Designing a minibinder against a nucleotidyltransferase domain-containing protein

The target is a nucleotidyltransferase domain-containing protein, with this sequence: MAGRSARSRLDPVVVDFARRLAGALRLERLILFGSRARGDHLLTSDYDFIIVSPDFEGQPFVQRGLALYDLWEGDAEFDALCYTPAEFERKRRQLGIVQSAVNEGIEVELDRGQRHNRP

The starting binder has this sequence: MKLSKEELEKIIIEAIEKMKGSENAEILASEGFDFLEEAAKNPEVARRLLKMIRFLMKDDELRKKQ

The predicted pose of the binder on its target:
């Protein structure tokens, strides 16, 4: 019983989104939070993400997520709060949504050990 | 849900005032109004903007109350 975890049951659409994000930007962290992470969601509930990338530097905060909708393949909507690594590290040390997402969300595993674009 | 440009503008202004003095208020003040025309015409854009505003307000409230 204890050997099974919620992270092994990630929605395939989330796994696909992570792969597409990693191909489009330097993806450092992807965290699913909200009802989809808690498991008390409806079929129509949004997917809520924290997305961390150095590529957001210099981009207006409100605009960062708009370019990412083309990468999303899910039937339900997604929303994202997009931060640079420096912003993320600062926000996670403060009370707020980022800290809550780090503590209670599901961090989507990235292929960090390989760090290459070949199979 | 469809909101007029004036209703969306009011929501943004009220959010900025509630978060006055915070980083999140500055973000909305500098950027939030850029999307009014598009959001007034496209309910999907409006929903995304409102969702972001709610996250920023909740983030600010959590910081201030705890």
């Amino acid at each position: 019983m204890a050997g099974r975890s919620a992270r092994s049951r990630l929605d395939p659409v989330v796994v696909d989104f992570a792969r597409r994000l990693a191909g489009a930007l330097r993806l450092e962290r992807l965290i699913l939070f909200g009802s989809r992470a808690r498991g008390d969601h409806l079929l129509t509930s949004d997917y809520d993400f924290i997305i961390v990338s150095p590529d957001f530097e210099g981009q207006p905060f409100v605009q960062r997520g708009l370019a990412l909708y083309d990468l999303w393949e899910g039937d339900a909507e997604f929303d994202a709060l997009c931060y640079t690594p420096a912003e993320f590290e600062r926000k996670r040390r403060q009370l707020g949504i980022v800290q809550s997402a780090v503590n209670e969300g599901i961090e989507v595993e990235l292929d960090r050990g390989q760090r290459h674009n070949r199979p | 849900m469809k909101l007029s440009k004036e209703e969306l503008e009011k929501i943004i202004i009220e959010a900025i005032e509630k978060m006055k003095g915070s980083e999140n208020a500055e973000i909305l003040a500098s950027e939030g109004f850029d999307f009014l025309e598009e959001a007034a015409k496209n309910p999907e854009v409006a929903r995304r903007l409102l969702k972001m505003i709610r996250f920023l307000m909740k983030d600010d409230e959590l910081r201030k109350k705890q």

Every structure here is a computer model, and every effect on binding is predicted from such models rather than measured.

Problem. Each round is compared with the reference, the best design so far, which is initially the starting binder. What does E44K, in the binder's third helix, do?

Solution. The change is predicted to be harmless, but no improvement, and is not kept. E44 has no lasting contact with the target. K44 rests against target Y69, and binder R48 gains a hydrogen bond to the backbone of target A80, yet neither brings an advantage.

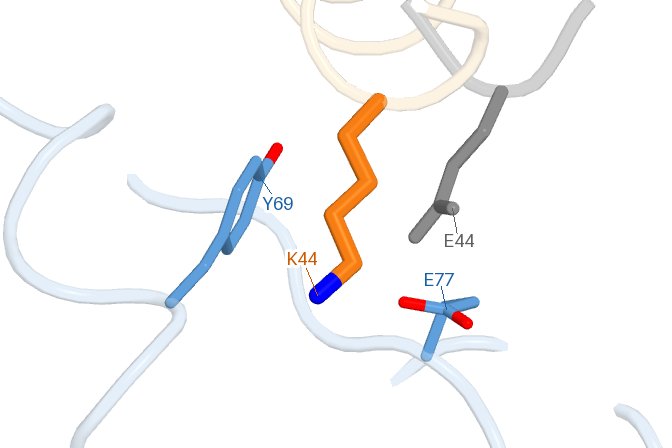
E44K beside target Y69 and E77, with the old side chain gray, the new one orange and target residues blue. In every panel, a dashed line is a polar contact in that particular model; the text follows the consensus of the predictions, so the two can differ.

Problem. How does the same charge reversal fare in the second helix, as E31K?

Solution. It ranks worse and is dropped. E31 lies against target P60, F61 and V62 and hydrogen-bonds to the backbone of F61 and V62. A carboxylate can accept bonds from backbone NH groups, whereas lysine's amine cannot. That is a plausible cause, but the lysine variant cannot be placed reliably, so its contacts are unknown.

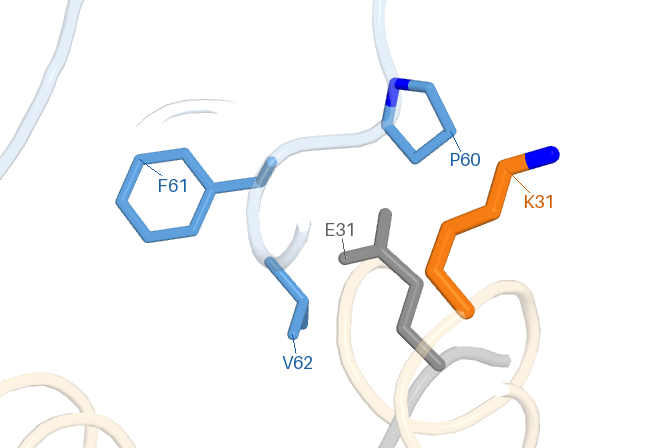
E31K with target P60, F61 and V62.

Problem. What follows from R63W, near the end of the third helix?

Solution. The ranking is essentially unchanged, so R63 stays. Both arginine and tryptophan only graze target L95, leaving the large ring little to bury. Elsewhere, binder E23 loses its salt bridge to target K91 at no evident cost.

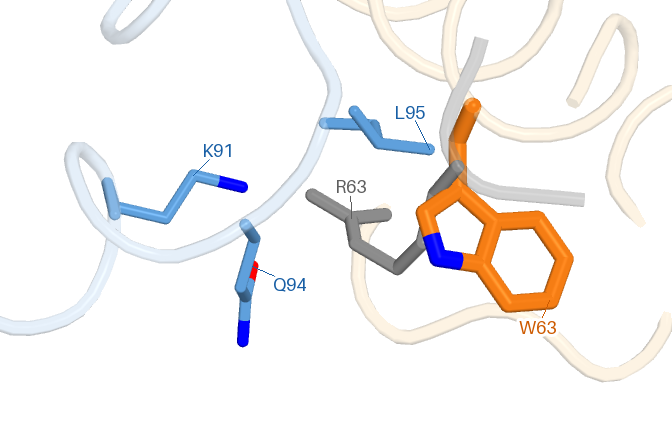
R63W with target K91, Q94 and L95.

Problem. This round pairs F35Y in the second helix with R48K in the third. How do they fare together?

Solution. They come out level with the reference, and neither is kept. Binder F35 touches target V62, Q63 and L66, while tyrosine gives up Q63. Binder R48 leans on target Y69, while lysine also reaches G65 and L66. The effects may offset each other or both be negligible.

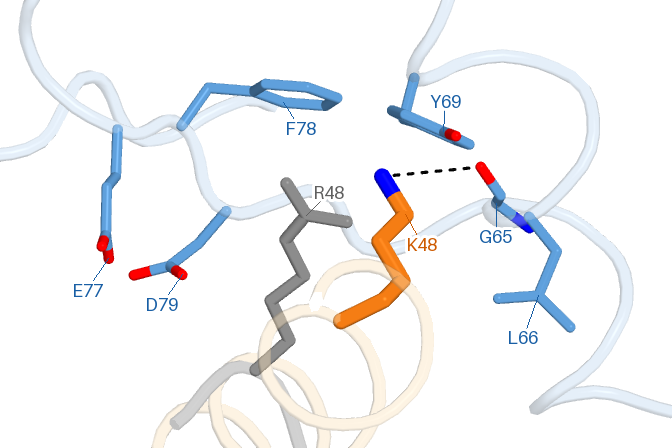
R48K with target G65, L66, Y69, E77, F78 and D79.

Problem. What happens when R47E reverses a charge in the third helix?

Solution. The calculation has no preference, and R47 stays. Its salt bridge to target E77 gives way to two neighboring negative charges, normally unfavorable. However, binder R54 now forms salt bridges with target D46 and D79, and binder F55 meets target A80, which may compensate.

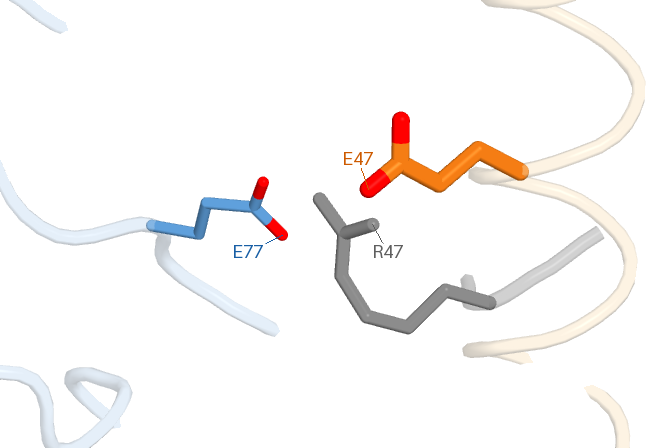
R47E with target E77.

Problem. Late in the third helix, what does L62Y do?

Solution. It ranks about the same and is set aside. Binder L62 sits against target G96 and I97, whereas tyrosine shifts to L95 and G96, trading one hydrophobic neighbor for another. The bridge between binder E23 and target K91 again disappears without a net penalty.

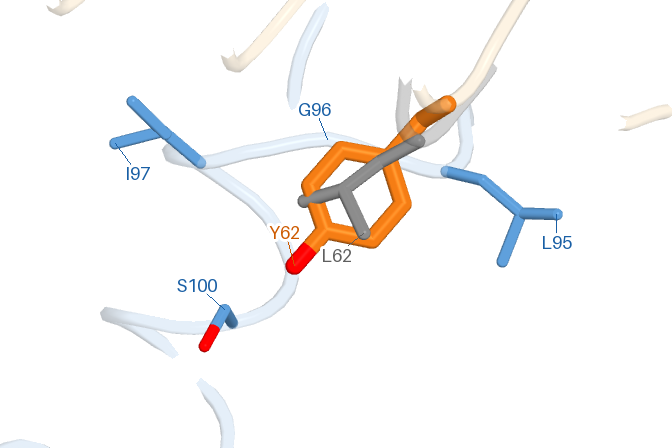
L62Y with target L95, G96, I97 and S100.

Problem. And what about L62M?

Solution. This too is predicted to be harmless without helping, so leucine remains. Methionine preserves the contacts with target G96 and I97. The patch appears to accept hydrophobic side chains of several shapes.

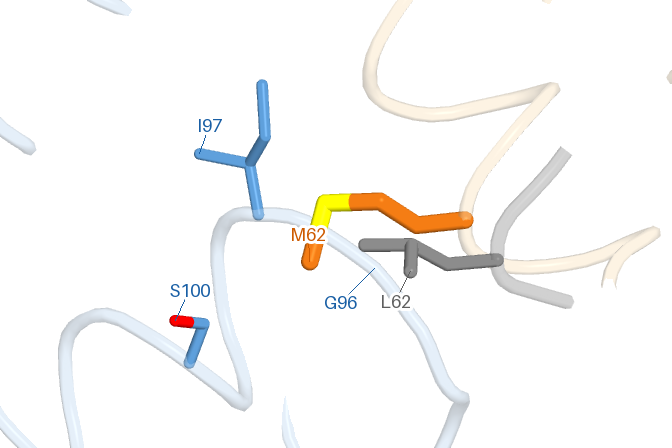
L62M with target G96, I97 and S100.

Problem. R48P puts a proline into the third helix. What is the result?

Solution. The design ties with the reference, which stands. Proline touches target L66 in place of arginine's Y69, and binder F55 picks up target A80. Proline often disrupts helices, so the tie is surprising, but it suggests that R48 contributes little that is irreplaceable.

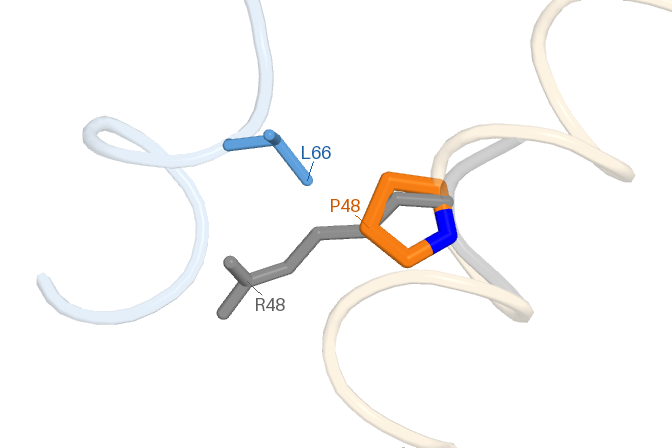
R48P with target L66, the old binder laid onto the new pose.

Problem. G32A adds a methyl group to the second helix. Does it matter?

Solution. The change is predicted to be helpful, and the reference now carries A32. Neither glycine nor alanine holds a contact with the target, so contacts do not explain the gain. Alanine favors a helix more than glycine does and may steady the segment that presents binder E31 and F35.

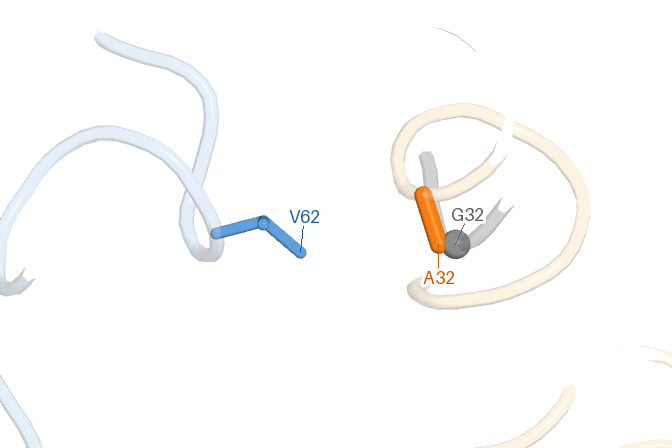
G32A with target V62.

Problem. E31D shortens a second-helix side chain while keeping its charge. How does it rank?

Solution. It comes out behind in the prediction, so E31 stays. Aspartate still touches target P60 and V62 and bonds to the backbone of F61, but loses the packing against F61 and the bond to the backbone of V62. Charge alone is evidently insufficient, and reach probably matters.

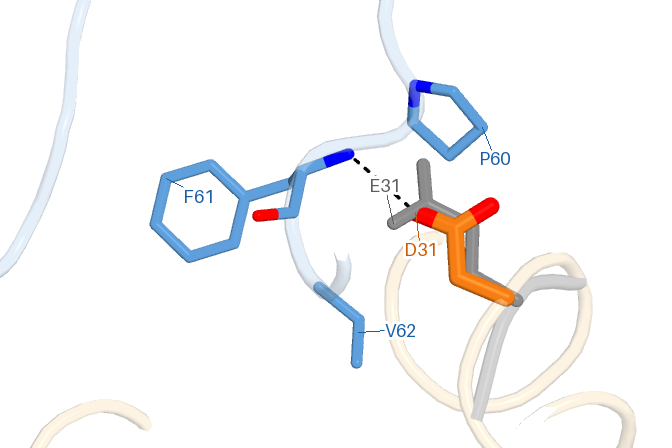
E31D with target P60, F61 and V62.

Problem. What does Q66Y do at the binder's C-terminus?

Solution. The variant is predicted to bind more weakly and is discarded. Binder Q66 rests against target L95, while tyrosine settles on no partner. Losing that contact may explain the drop, since the larger ring offers nothing in return.

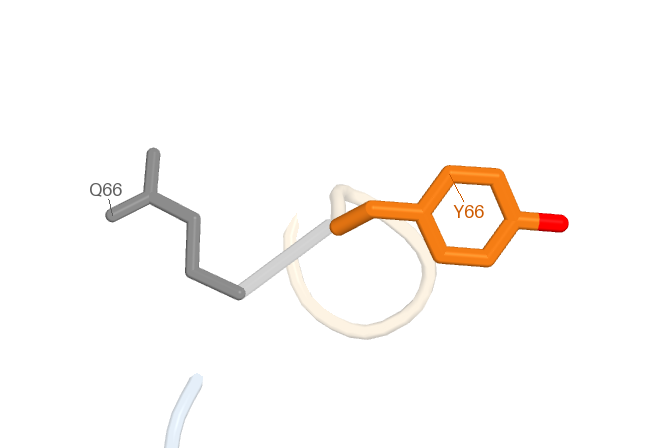
Q66Y, with the old binder laid onto the new pose and no target residue close enough to be drawn.

Problem. Back in the third helix, how does R48H fare?

Solution. It is favored by the calculation and joins A32 in the reference. In the preceding reference, R48 touches target Y69 and bonds to the backbone of target F78. Histidine instead nestles against target G65, L66 and Y69, with hydrogen bonds to Y69 and the backbone of V62. Lysine reached the same trio without a gain, so the compact ring and its hydrogen bonds may be what counts.

The surroundings shift too. Binder V45 meets target L66, binder K51 bridges to target E77, and binder M52 exchanges target F61 for L81. Binder E31 stops packing against target V62, and binder E44 is no longer near the like charge of target E77.

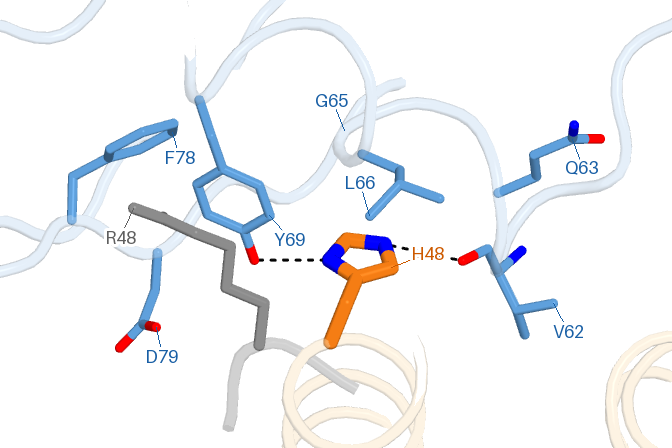
R48H with target V62, Q63, G65, L66, Y69, F78 and D79.

Problem. E31Q removes a second-helix charge while keeping the side chain's length. What happens?

Solution. The prediction is a draw, and the reference is unchanged. Glutamine loses the packing against target F61 but retains P60 and the bonds to the backbone of F61 and V62. Together with the lysine and aspartate results, this suggests that binder position 31 needs a hydrogen-bond acceptor at the right distance, charged or not.

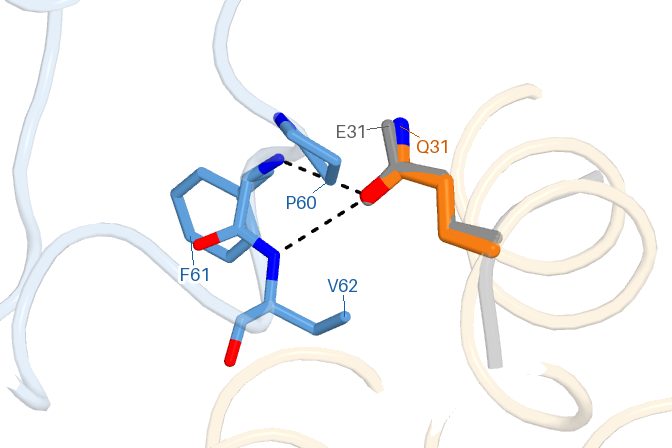
E31Q with target P60, F61 and V62.

Problem. What if E31Q is combined with F35L, one helical turn away?

Solution. The pair is predicted to bind more tightly, and both changes enter the reference. Binder Q31 keeps the backbone bonds and touches target P60 and V62, where glutamate touched P60 and F61. Binder L35 meets target V62 and Q63, just as phenylalanine did, while binder V45 loses target L66. Since E31Q alone made no difference, the gain points to F35L, alone or in concert with Q31. The smaller leucine may fit better, though its unchanged partners do not show why.

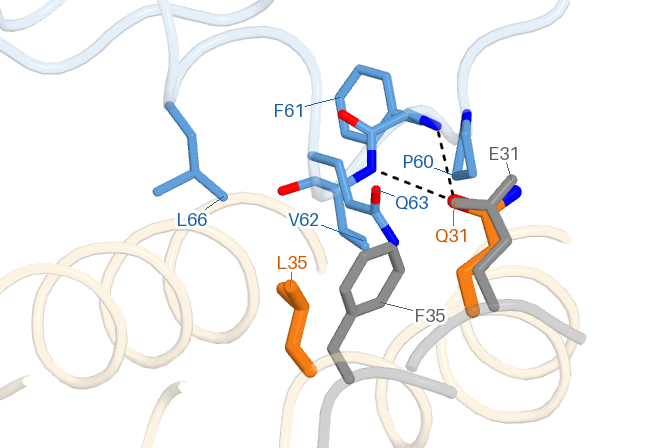
E31Q and F35L with target P60, F61, V62, Q63 and L66.

Problem. M52Q makes a third-helix position polar. What is the effect?

Solution. It ranks neither better nor worse, and M52 is retained. Methionine lies against target V62 and L81, whereas glutamine hydrogen-bonds to the backbone of target A80. The polar bond may make up for the lost hydrophobic contact.

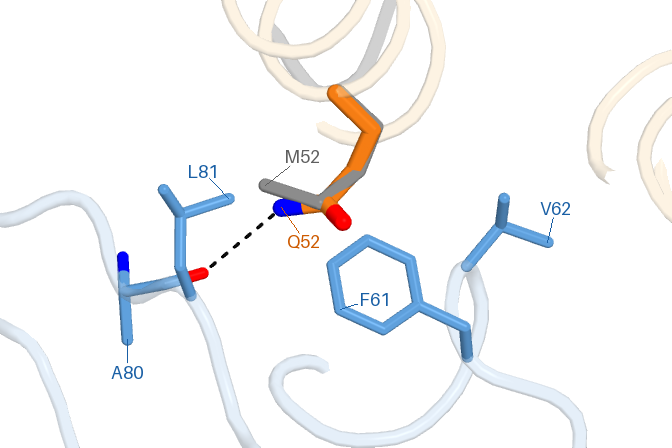
M52Q with target F61, V62, A80 and L81.

Problem. How does the binder fare with L56F in the third helix and K65D in its tail?

Solution. The combination is disfavored by the calculation, and neither change is kept. Binder L56 touches target F61. Phenylalanine adds target V62, but binder I27 loses its hold on F61, perhaps crowded out. Binder position 65 has no stable partner as lysine or aspartate. Still, the changes come together, so neither can be blamed alone.

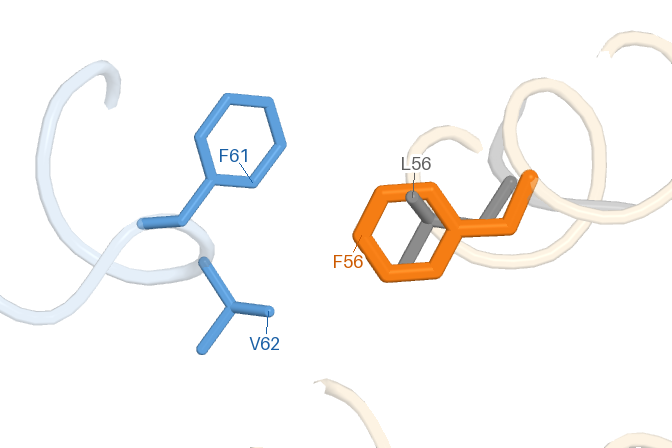
L56F with target F61 and V62.

Problem. What does E9K do in the first helix?

Solution. The change is predicted to be harmless, with no benefit, and E9 stays. Neither side chain engages the target, which probably explains why the charge is immaterial.

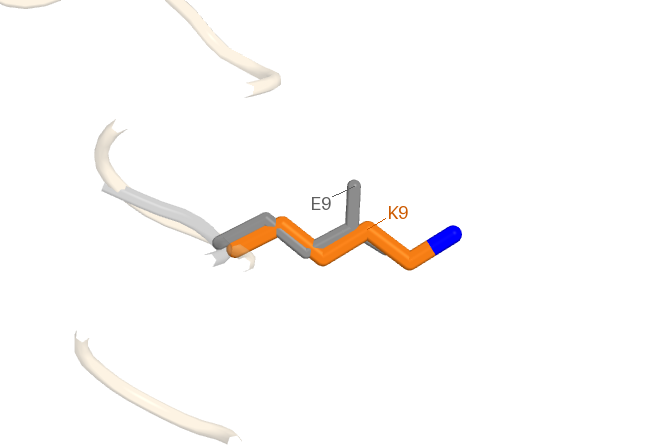
E9K, with no target residue close enough to be drawn.

Problem. What comes of E17D in the first helix together with E44K in the third?

Solution. The design ranks alongside the reference, and both changes are left out. Neither position keeps a target contact before or after, so K44 does not repeat its earlier contact with target Y69. Binder R47 gains packing against target E77, to no apparent advantage.

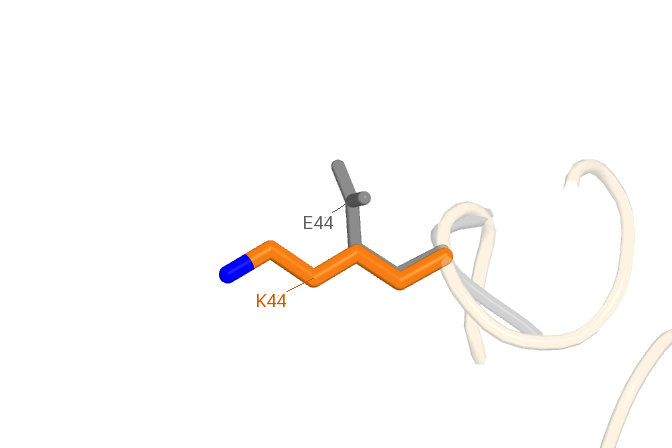
E44K, with no target residue close enough to be drawn.

The best design overall carries E31Q, G32A, F35L and R48H. It ranks far better than the start, and its interface is predicted with confidence. Its sequence is: MKLSKEELEKIIIEAIEKMKGSENAEILASQAFDLLEEAAKNPEVARHLLKMIRFLMKDDELRKKQ

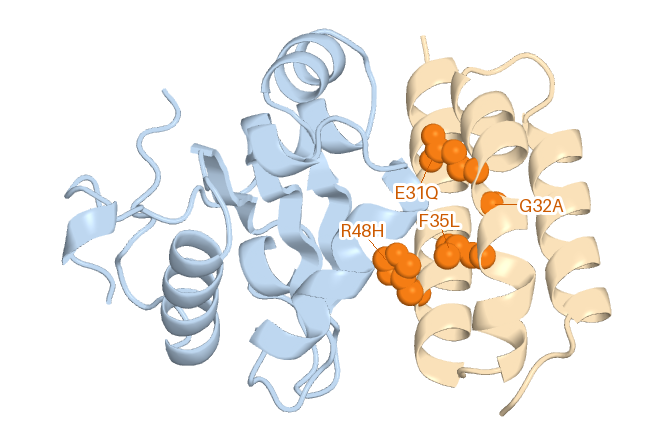
The final complex, with the target pale blue, the binder pale orange and the side chains that differ from the start as orange spheres.

What, then, does this target want? Around target P60 to Q63, the predictions favor glutamine or glutamate at binder position 31 to bond with the backbone, alanine over glycine at 32, and leucine at 35, at least alongside Q31. At binder position 48 they favor histidine, which fits against target G65, L66 and Y69 while forming hydrogen bonds.

Hydrophobic side chains carry much of the remaining modelled interface. Binder I27 and L56 cover target F61, and binder F55, which is never varied, meets target F33, D79, L81 and I97. Binder K58, D59 and L62 gather around target I97, while binder R63 bonds to target Q94 and the backbone of L95. Salt bridges link binder E23 to target R90 and K91, binder R47 to target E77, and binder K51 to target E77 and D79. Binder positions 47, 52 and 62 tolerate the alternatives tried.

The predictions argue against lysine or aspartate at binder position 31, tyrosine at 66, and the pairing of L56F with K65D. They favor a precise fit around target V62 over added bulk or charge changes away from the interface.